The target is an alkyl sulfatase C-terminal domain-containing protein from Paraglaciecola, possibly one domain of a longer protein. Target sequence: MKRASFISIDDEDVDLILSFALEDEALGVRSLILMRTPKFESLVIEEERGVRVSLEGQETDEEDSMLVRVTLSSKDIEIATMTGIYKVDLSKVGKAELDSVYPFLQKMNFDNKFEISHA

The site joins two surfaces. On strands and a nearby loop, the acidic residues Asp10, Glu12, Asp13 and Asp15 lie close to a greasy patch of Ile17, Ile33 and Met35. Alongside, a helix offers Lys39, Phe40, Leu43 and Glu48.

The binder is a nanobody, a single antibody domain that reaches its target mainly through three loops, CDR1, CDR2 and CDR3. Starting sequence, numbered straight along the chain: QVQLQESGGGLVQPGGSLRLSCAASGSTSGIRALGWYRQDPGKGRELVALIIRFGFTLYAGSVKGRFTISRDNAKNTVYLEMSSLKPEDTAVYYCNAEVRISSRDTVDFWGQGTQVTVSS

Structure prediction before any mutation:
């Protein structure tokens, strides 16, 4: 389980982005990105609409990177895609940042493309 | 101001391959999406492929699995590798850069277009 140093939210009309700055021995920080771009979704088939997940520095082995489930607690978050699971330790993340995560996930999930649960 | 220079179009047989290039220059720091649209005769422009922030890619369903968009580590050049080309891919292909000007607004810049013709 990787630990997040901080969380960043970009809640602007053109892009919806939630990122976790994961501690990494080689890079200092390695970003785990959840991103949705509603403007472009009208141009793609429904199966490709939703939140995309990427971890900086992953090999080019691209799988279906679509988010299917998030399990959130005060101590950690589990992010499940079609092909994998990211477990993130939130113990270093400040209360204000933590309190913003669930409402933002709900905004990203305006059409129920993934499950959100509390552990 | 962003300038876009396309190249690589041409005539190819069904099943063939082409590589399109688009070099972006000028004020490129605000680009949030860079890639390709195409326009069939008598229709509006439709998405083909984009690279958006953080390297995510988007593809139209009709080209997914056949086309690959990539960005050169040389600055601000995007490529479209087209394979298994079909006659319905015949179109003028336009490079597009979407530049963010505020939290709520963007502006599009377009290249002049390059013709791709798939015919036996």
């Amino acid at each position: 389980m990787k630990r997040a140093s901080f969380i960043s939210i970009d809640d602007e009309d053109v892009d919806l982005i939630l990122s976790f700055a994961l501690e990494d021995e080689a890079l200092g920080v390695r970003s785990l990105i959840l991103m949705r771009t509603p403007k472009f979704e009208s141009l793609v088939i429904e199966e490709e609409r939703g939140v995309r997940v990427s971890l900086e520095g992953q090999e080019t082995d691209e799988e279906d990177s679509m988010l299917v489930r998030v399990t959130l607690s005060s101590k950690d978050i589990e992010i499940a895609t079609m092909t994998g699971i990211y477990k993130v330790d939130l113990s270093k993340v400040g209360k204000a940042e933590l309190d913003s995560v669930y409402p933002f996930l709900q905004k990203m999930n305006f059409d129920n493309k993934f499950e959100i649960s509390h552990a | 101001q962003v300038q876009l220079q396309e190249s690589g179009g041409g005539l190819v047989q069904p099943g063939g391959s082409l590589r399109l290039s688009c070099a972006a220059s000028g004020s490129t720091s605000g680009i949030r999406a860079l890639g390709w649209y195409r326009q069939d005769p008598g229709k509006g422009r439709e998405l083909v492929a984009l690279i958006i922030r953080f390297g995510f890619t988007l593809y139209a369903g009709s080209v997914k699995g056949r086309f690959t968009i990539s960005r050169d580590n040389a600055k601000n050049t995007v490529y479209l590798e087209m394979s298994s080309l079909k006659p319905e891919d015949t179109a003028v292909y336009y490079c597009n850069a979407e530049v963010r000007i505020s939290s709520r607004d963007t502006v599009d810049f377009w290249g002049q277009g390059t013709q791709v013709t798939v015919s036996s």

Everything here, structures and outcomes alike, is computed; nothing has been measured in a lab. Each candidate applies its edits to the template, the best design so far, and replaces it only if predicted to bind better.

Do R53Y (CDR2), E98I and T106W (both CDR3) help or hurt together?

Prediction: Hurts, by a wide margin, so the template stays. In it, Arg53 forms salt bridges with the target's Asp10 and Asp15 and rests on Met35, Glu98 pairs with Lys39, and Thr106 hydrogen-bonds to Lys39. The model settles on no reliable placement for the new side chains. A likely factor is that Tyr53 carries no positive charge to answer the two aspartates.

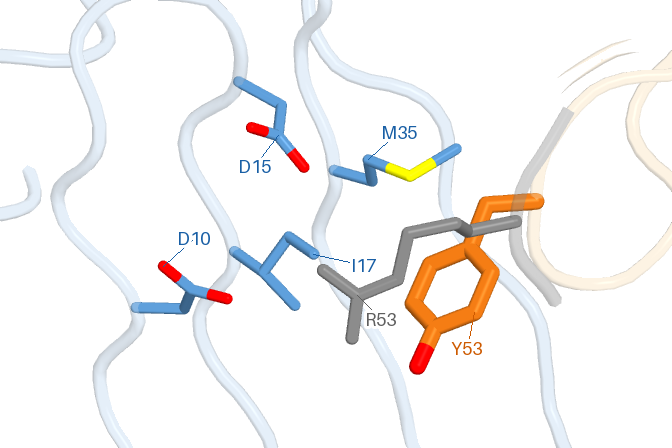
R53Y beside the target's Asp10, Asp15 and Met35, with the old side chain gray, the new one orange and target residues blue. In every panel, a dashed line is a polar contact in that particular model; the text counts only contacts that most of the models share.

If you tried I52V and F56W in CDR2 plus S103Q in CDR3, what outcome for binding would you anticipate?

Prediction: A decline, and the template is kept. Val52 still touches the target's Met35 and Phe40, as Ile52 does. Phe56 covers Ile33, Met35, Arg52, Val53 and Ser54, but Trp56 keeps only Arg52 and Val53. Gln103 has just a light touch on Glu12, where Ser103 sits firmly. Tryptophan's extra bulk may fit poorly here, though the three edits can't be separated.

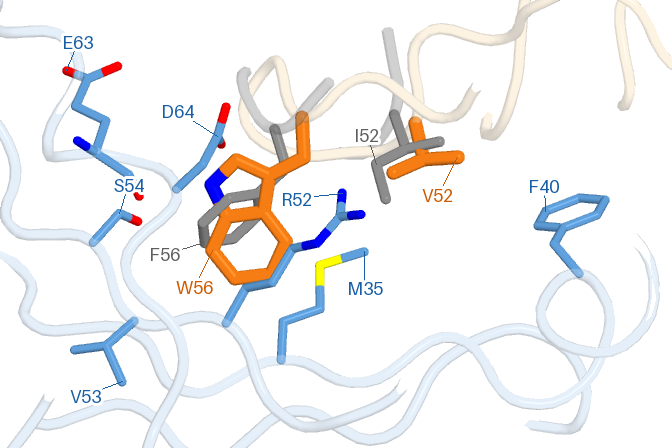
F56W and I52V near the target's Met35, Phe40, Arg52 and Val53.

How would you describe the impact of F56W and L58S in CDR2, combined with T106S in CDR3?

Prediction: Negative, most likely, and strongly so; the template is unchanged. Leu58 packs against the target's Phe40, Phe56 spans the strand residues from Ile33 to Ser54, and Thr106 hydrogen-bonds to Lys39. None of the replacements has a dependable modelled position. Serine at 58 is small and polar, probably a weak partner for Phe40, but the blame can't be divided.

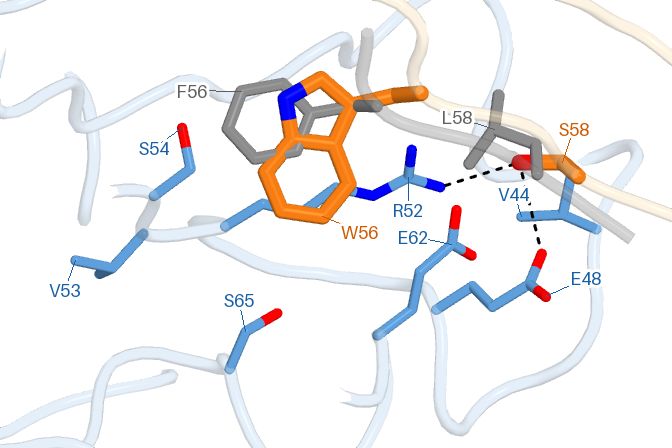
F56W and L58S near the target's Val44, Arg52, Val53 and Ser54.

Could you give a best estimate of whether R53H and F54L, neighbors in CDR2, strengthen, weaken or preserve binding?

Prediction: Weakens, by this estimate, so neither edit is carried forward. Arg53 bridges the target's Asp10 and Asp15, while Phe54 fills the greasy patch of Ile17, Ile33 and Met35. The new contacts can't be read with confidence. Histidine is mostly uncharged at neutral pH, so it probably answers the aspartates less well than arginine.

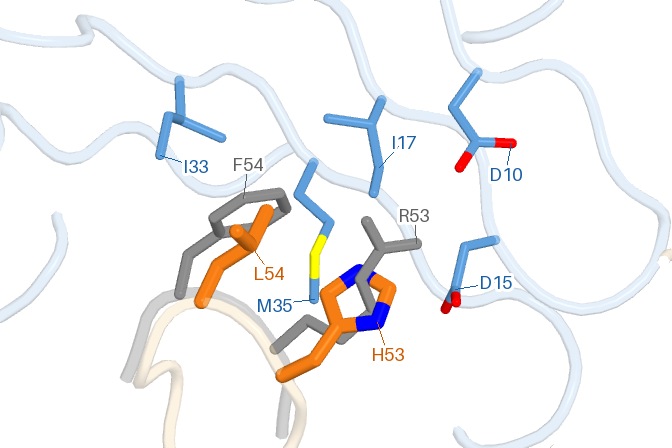
F54L and R53H near the target's Asp10, Asp15, Ile17, Ile33 and Met35.

Describe the change in predicted affinity resulting from S103I and R104N, both in CDR3.

Prediction: Predicted affinity holds steady, and the template stays as it is. Ile103 rests on the target's Glu12 just as Ser103 does. Asn104 keeps touching Asp13 but gives up the salt bridge Arg104 makes there. That bridge may therefore contribute little, although a small benefit from the other edit could mask its loss.

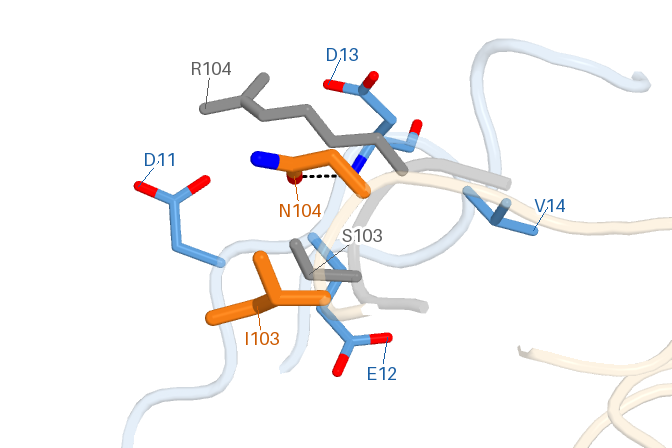
R104N and S103I near the target's Glu12, Asp13 and Val14.

Does F54E, a single edit in CDR2, help or hurt?

Prediction: Hurts, so Phe54 stays in the template. Phe54 packs against the target's Ile17, Ile33 and Met35. The model finds no trustworthy placement for Glu54. The plainest inference is that a negative charge is a poor match for three nonpolar side chains.

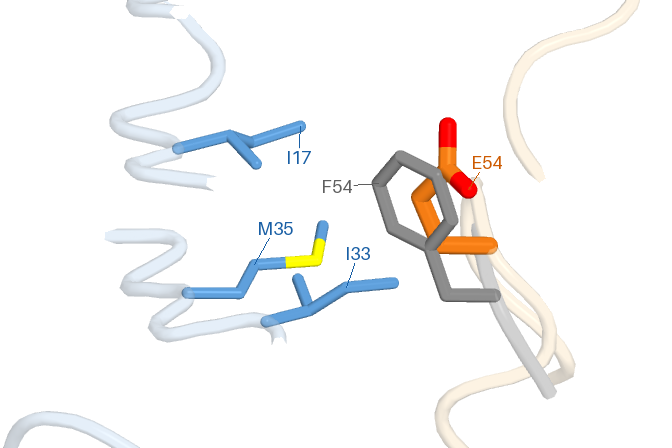
F54E at the target's Ile17, Ile33 and Met35.

If you tried Y59G, at the end of CDR2, what outcome for binding would you anticipate?

Prediction: Essentially no change, and the template keeps its tyrosine. Tyr59 only grazes the target's Val44, and Gly59 sits equally loosely near Val44 and Glu48. Removing a whole aromatic side chain seems to cost little because that side chain was hardly engaged to begin with.

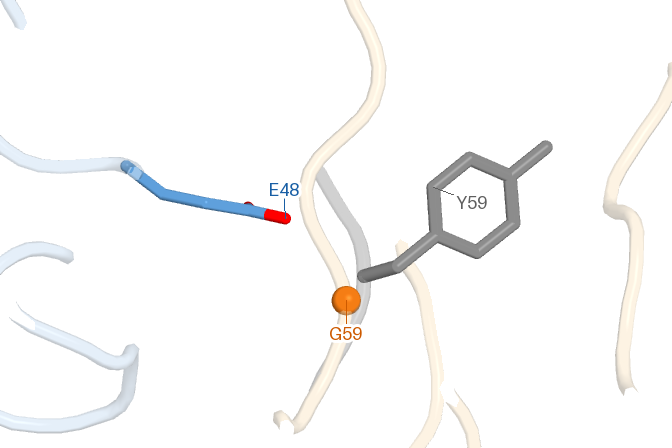
Y59G near the target's Glu48.

How would you describe the impact of L50W in CDR2 with R104H and T106E in CDR3?

Prediction: Negative, most likely, and by a large margin; the template is retained. Leu50 packs on the target's Phe40, Arg104 pairs with Asp13, and Thr106 hydrogen-bonds to Lys39. The replacements have no reliable modelled contacts. Tryptophan may simply be too large for the space beside Phe40, but nothing here isolates it.

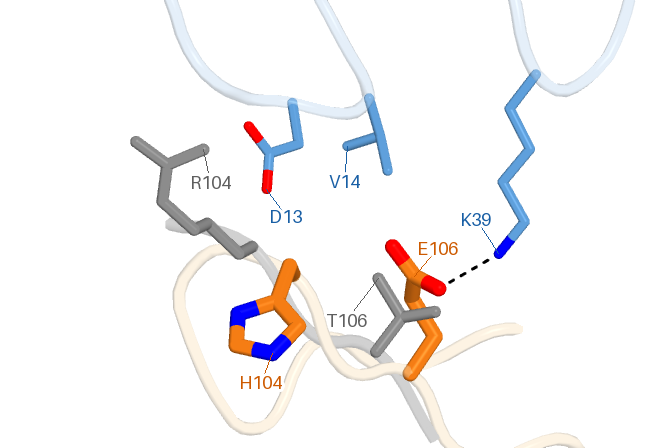
T106E and R104H near the target's Asp13, Val14 and Lys39.

Could you give a best estimate of whether R32E in CDR1, with F56G and L58F in CDR2, strengthens, weakens or preserves binding?

Prediction: Weakens, by this estimate, and severely, so the template stands. Arg32 hydrogen-bonds to the backbone of the target's Val14 and forms a salt bridge with Asp15. Phe56 covers the strands, and Leu58 packs on Phe40. No new contact can be trusted. Glu32 would bring negative charge to an already acidic area, a probable contributor alongside the loss of the Phe56 ring.

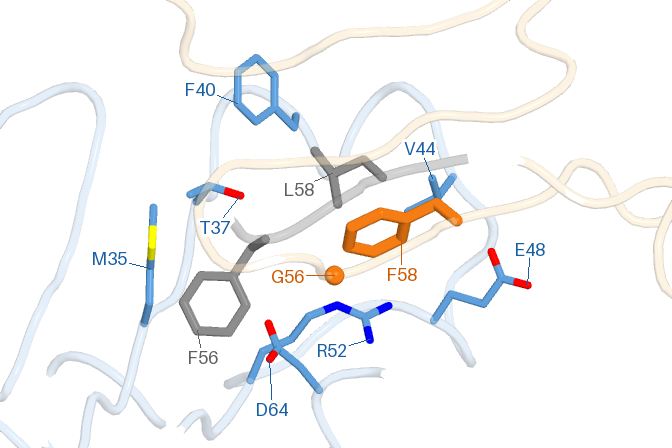
F56G and L58F near the target's Met35, Thr37, Phe40 and Arg52.

Describe the change in predicted affinity resulting from I52L in CDR2.

Prediction: Predicted affinity rises, and the template now carries Leu52. Ile52 packs on the target's Met35 and Phe40; Leu52 keeps Phe40 but exchanges Met35 for Thr37. Both side chains are nonpolar and the same size, differing only in where they branch. This one-for-one swap of contacts doesn't explain the gain.

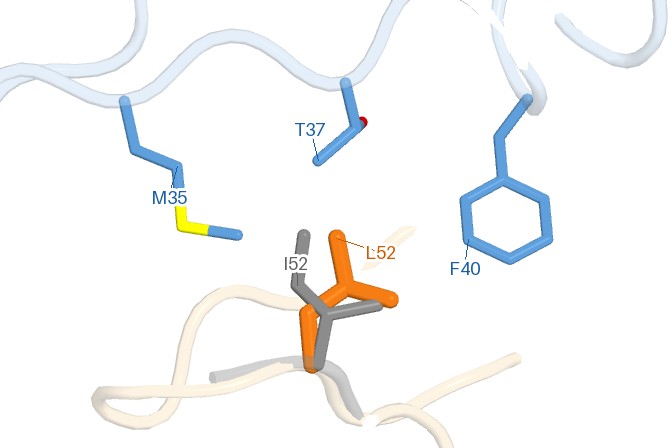
I52L near the target's Met35, Thr37 and Phe40.

Does L52F, at the same CDR2 position, help or hurt?

Prediction: Neither, so Leu52 remains. Phe52 reaches more of the target, touching Val14 and Met35 as well as Thr37 and Phe40. Meanwhile Arg32 gives up its hydrogen bond to Val14's backbone and trades its salt bridge with Asp15 for one with Glu12, and Phe54 loses Met35. Gains and losses may roughly cancel.

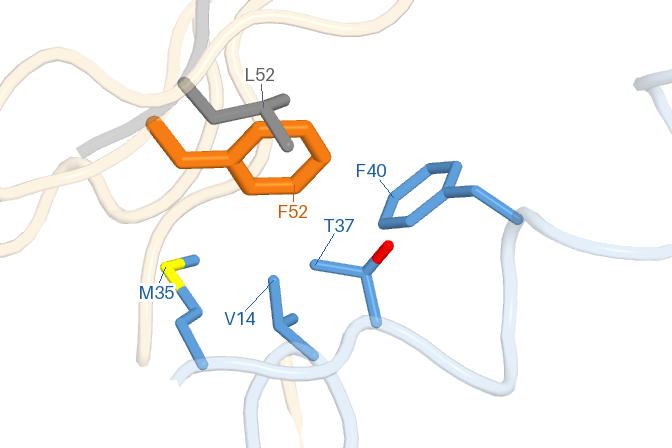
L52F near the target's Val14, Met35, Thr37 and Phe40.

If you tried F56Y in CDR2 together with E98F in CDR3, what outcome for binding would you anticipate?

Prediction: An improvement, and both edits join the template. Tyr56 packs on the target's Met35, Thr37 and Arg52 and hydrogen-bonds to the backbone of Gly50. Glu98 had a salt bridge with Lys39 and a contact with Phe40; Phe98 gives up the bridge and packs on Val14, Lys39 and Phe40. Arg32 and Arg53 both now pair with Glu12. An aromatic ring probably suits Phe40, but the pair shares the credit.

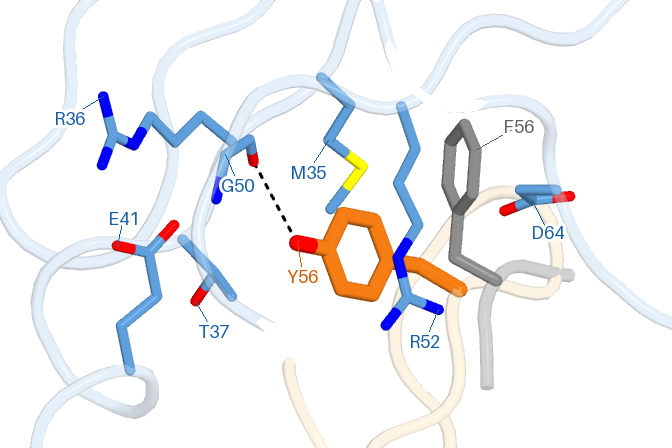
F56Y near the target's Met35, Thr37, Gly50 and Arg52.

How would you describe the impact of Y56F in CDR2 with V107E in CDR3?

Prediction: Negligible, most likely, so the template keeps Tyr56 and Val107. Phe56 loses the hydrogen bond to Gly50 and the contact with Thr37, but gains the target's Val53, Ser54 and Glu62. Neither Val107 nor Glu107 holds a steady contact. The ring appears to matter more than its hydroxyl.

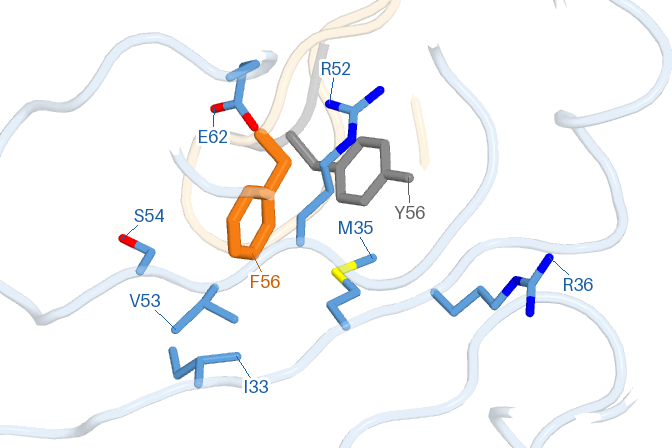
Y56F near the target's Met35, Arg52, Val53, Ser54 and Glu62.

Could you give a best estimate of whether R32H in CDR1 strengthens, weakens or preserves binding?

Prediction: Weakens, by this estimate, and Arg32 stays. In the template Arg32 forms a salt bridge with the target's Glu12; His32 only skims Glu12, Val14 and Asp15. Nearby, Arg53 loses its own bridge to Glu12, and Tyr56 loses Thr37 and Gly50. The likely reason is the missing full positive charge beside acidic residues.

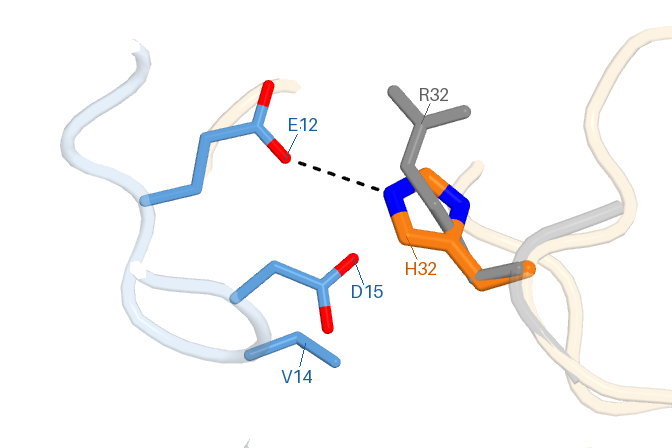
R32H near the target's Glu12, Val14 and Asp15.

Describe the change in predicted affinity resulting from F54L in CDR2, this time alone.

Prediction: Predicted affinity falls, so Phe54 is kept. Leu54 still packs on the target's Ile17 and Ile33 but no longer reaches Met35. Tyr56 shifts too, gaining a hydrogen bond to Ser54 while losing Thr37 and Gly50. Leucine is greasy enough for this patch, so the missing aromatic ring is the probable cost.

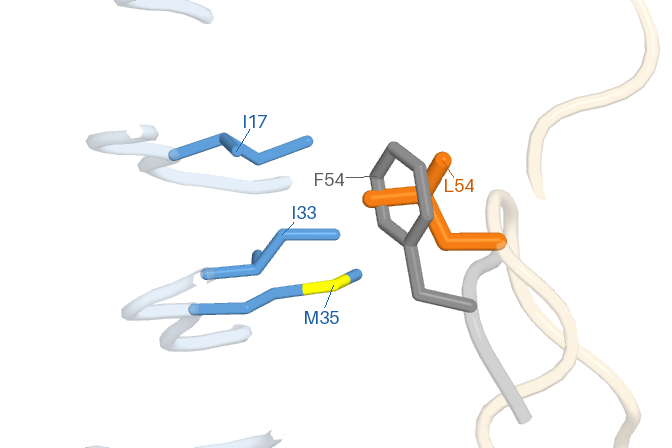
F54L at the target's Ile17, Ile33 and Met35.

Does F54H in CDR2, joined by T106Y and V107E in CDR3, help or hurt?

Prediction: Helps, and all three edits enter the template. His54 holds the same target contacts as Phe54: Ile17, Ile33 and Met35. Thr106 has no steady contact in this template, whereas Tyr106 hydrogen-bonds to Glu12 and packs on Val14. Glu107 remains unengaged. Tyr106's new contacts are a plausible source of the gain, but no candidate tests them alone.

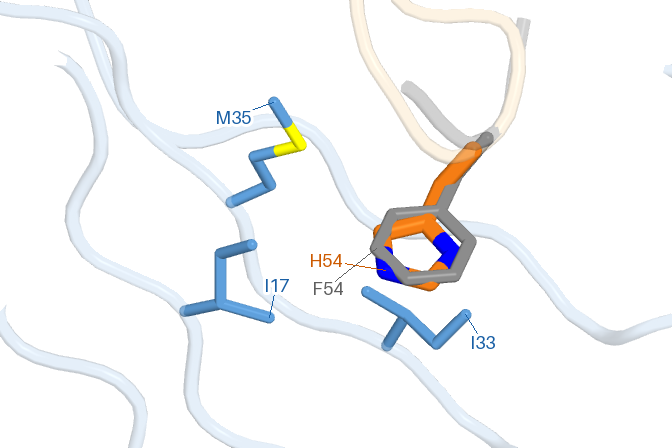
F54H at the target's Ile17, Ile33 and Met35.

If you tried Y56F in CDR2 by itself in this template, what outcome for binding would you anticipate?

Prediction: Essentially no change, so Tyr56 remains. Phe56 drops the hydrogen bond to Gly50 and the contact with Thr37, and picks up the target's Ile33, Val53, Ser54 and Asp64. His54 loses Met35 and Leu58 loses Thr37. Broader packing by the ring may offset what goes missing.

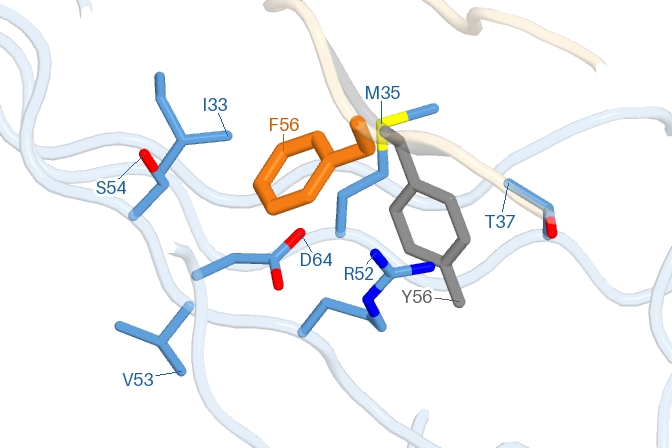
Y56F near the target's Ile33, Met35, Arg52, Val53 and Ser54.

How would you describe the impact of G55D and Y56F in CDR2 with R104N in CDR3?

Prediction: Negligible, most likely, and the template is unchanged. Position 55 has no steady contact with the target before or after. Phe56 packs on Met35, Arg52 and Ser54 without the bond to Gly50. Arg104 is unengaged in this template, and Asn104 merely brushes Asp13. Two of the three positions have little contact to lose, which may be why so little changes.

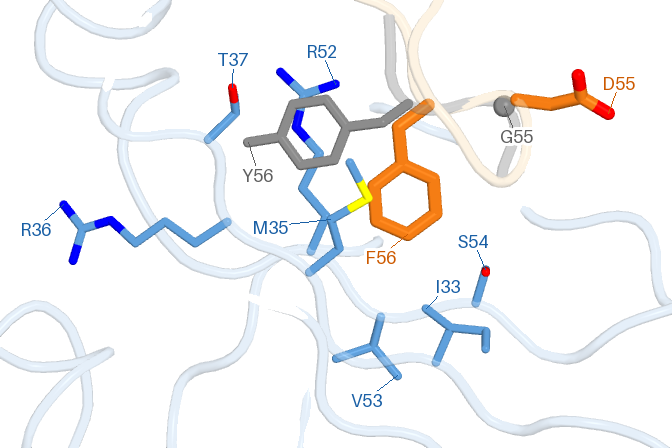
Y56F and G55D near the target's Met35, Thr37, Arg52 and Ser54.

Could you give a best estimate of whether H54D, T57S and Y59R, all in CDR2, strengthen, weaken or preserve binding?

Prediction: Weakens, by this estimate, and heavily, so none is adopted. Asp54 gains a salt bridge with the target's Arg52 and keeps Met35 but abandons Ile17 and Ile33. Thr57 hydrogen-bonds to Arg52 through its backbone and also to Glu62; Ser57 holds neither. Arg59 still only grazes Val44. A small, charged side chain at 54 probably suits the greasy patch badly, though the edits came together.

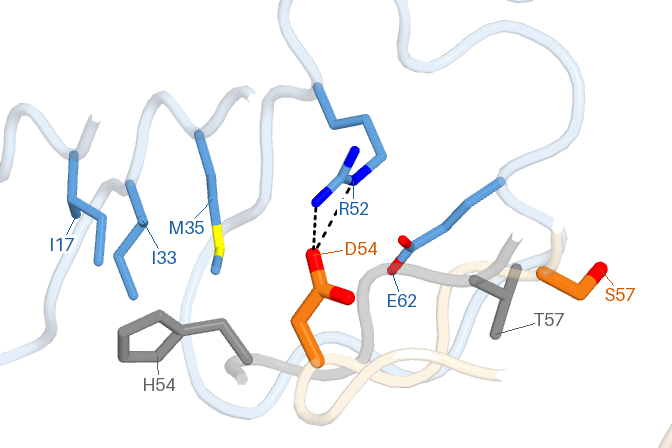
H54D and T57S near the target's Ile17, Ile33, Met35, Arg52 and Glu62.

The best design is therefore the template carrying I52L, F54H, F56Y, E98F, T106Y and V107E, and it is predicted to bind far better than the start. Final sequence: QVQLQESGGGLVQPGGSLRLSCAASGSTSGIRALGWYRQDPGKGRELVALILRHGYTLYAGSVKGRFTISRDNAKNTVYLEMSSLKPEDTAVYYCNAFVRISSRDYEDFWGQGTQVTVSS

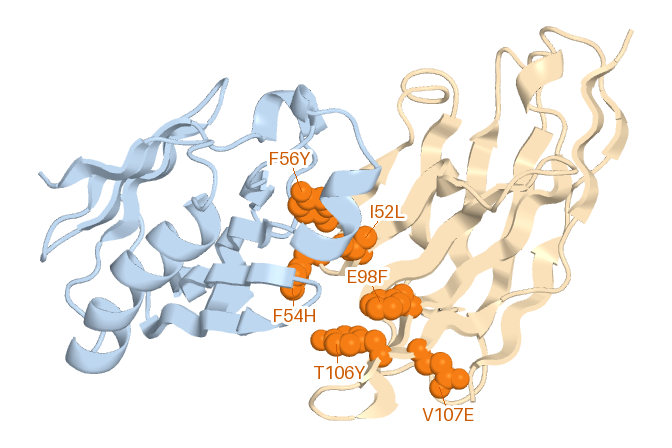
The whole modelled complex, with the target pale blue, the binder pale orange and the side chains that differ from the start shown as orange spheres.

What does this target want from a binder? The predictions favor positive charge facing its acidic residues. Arg32 is the clearest case, since histidine alone weakens predicted binding. Arg53, which bridges Asp10, Glu12 and Asp15 in the final model, looks similar, though its replacements were only tried alongside other edits. Arg100 also pairs with Glu12 but was never varied.

Against Ile17, Ile33 and Met35, position 54 favors an aromatic ring: phenylalanine serves, and histidine is accepted within an improving set. Leucine and glutamate each lose ground alone, and aspartate appears in a losing set. Position 56 also favors a ring, with tyrosine and phenylalanine about equal; tryptophan and glycine appear only in losing combinations.

Around Phe40, the predictions favor nonpolar side chains. Leucine at 52 beats isoleucine and matches phenylalanine. Phe98 and Tyr106 arrive in improving sets, so their separate worth is unproven. Leu50 and Leu58 are best left alone for now, since their replacements occur only in losing groups.

Positions 55, 59, 104 and 107 look more forgiving, at least for some changes, and offer little obvious leverage. The main things to avoid are negative charge on the greasy patch, loss of positive charge beside the acidic residues, and oversized or undersized side chains at 56.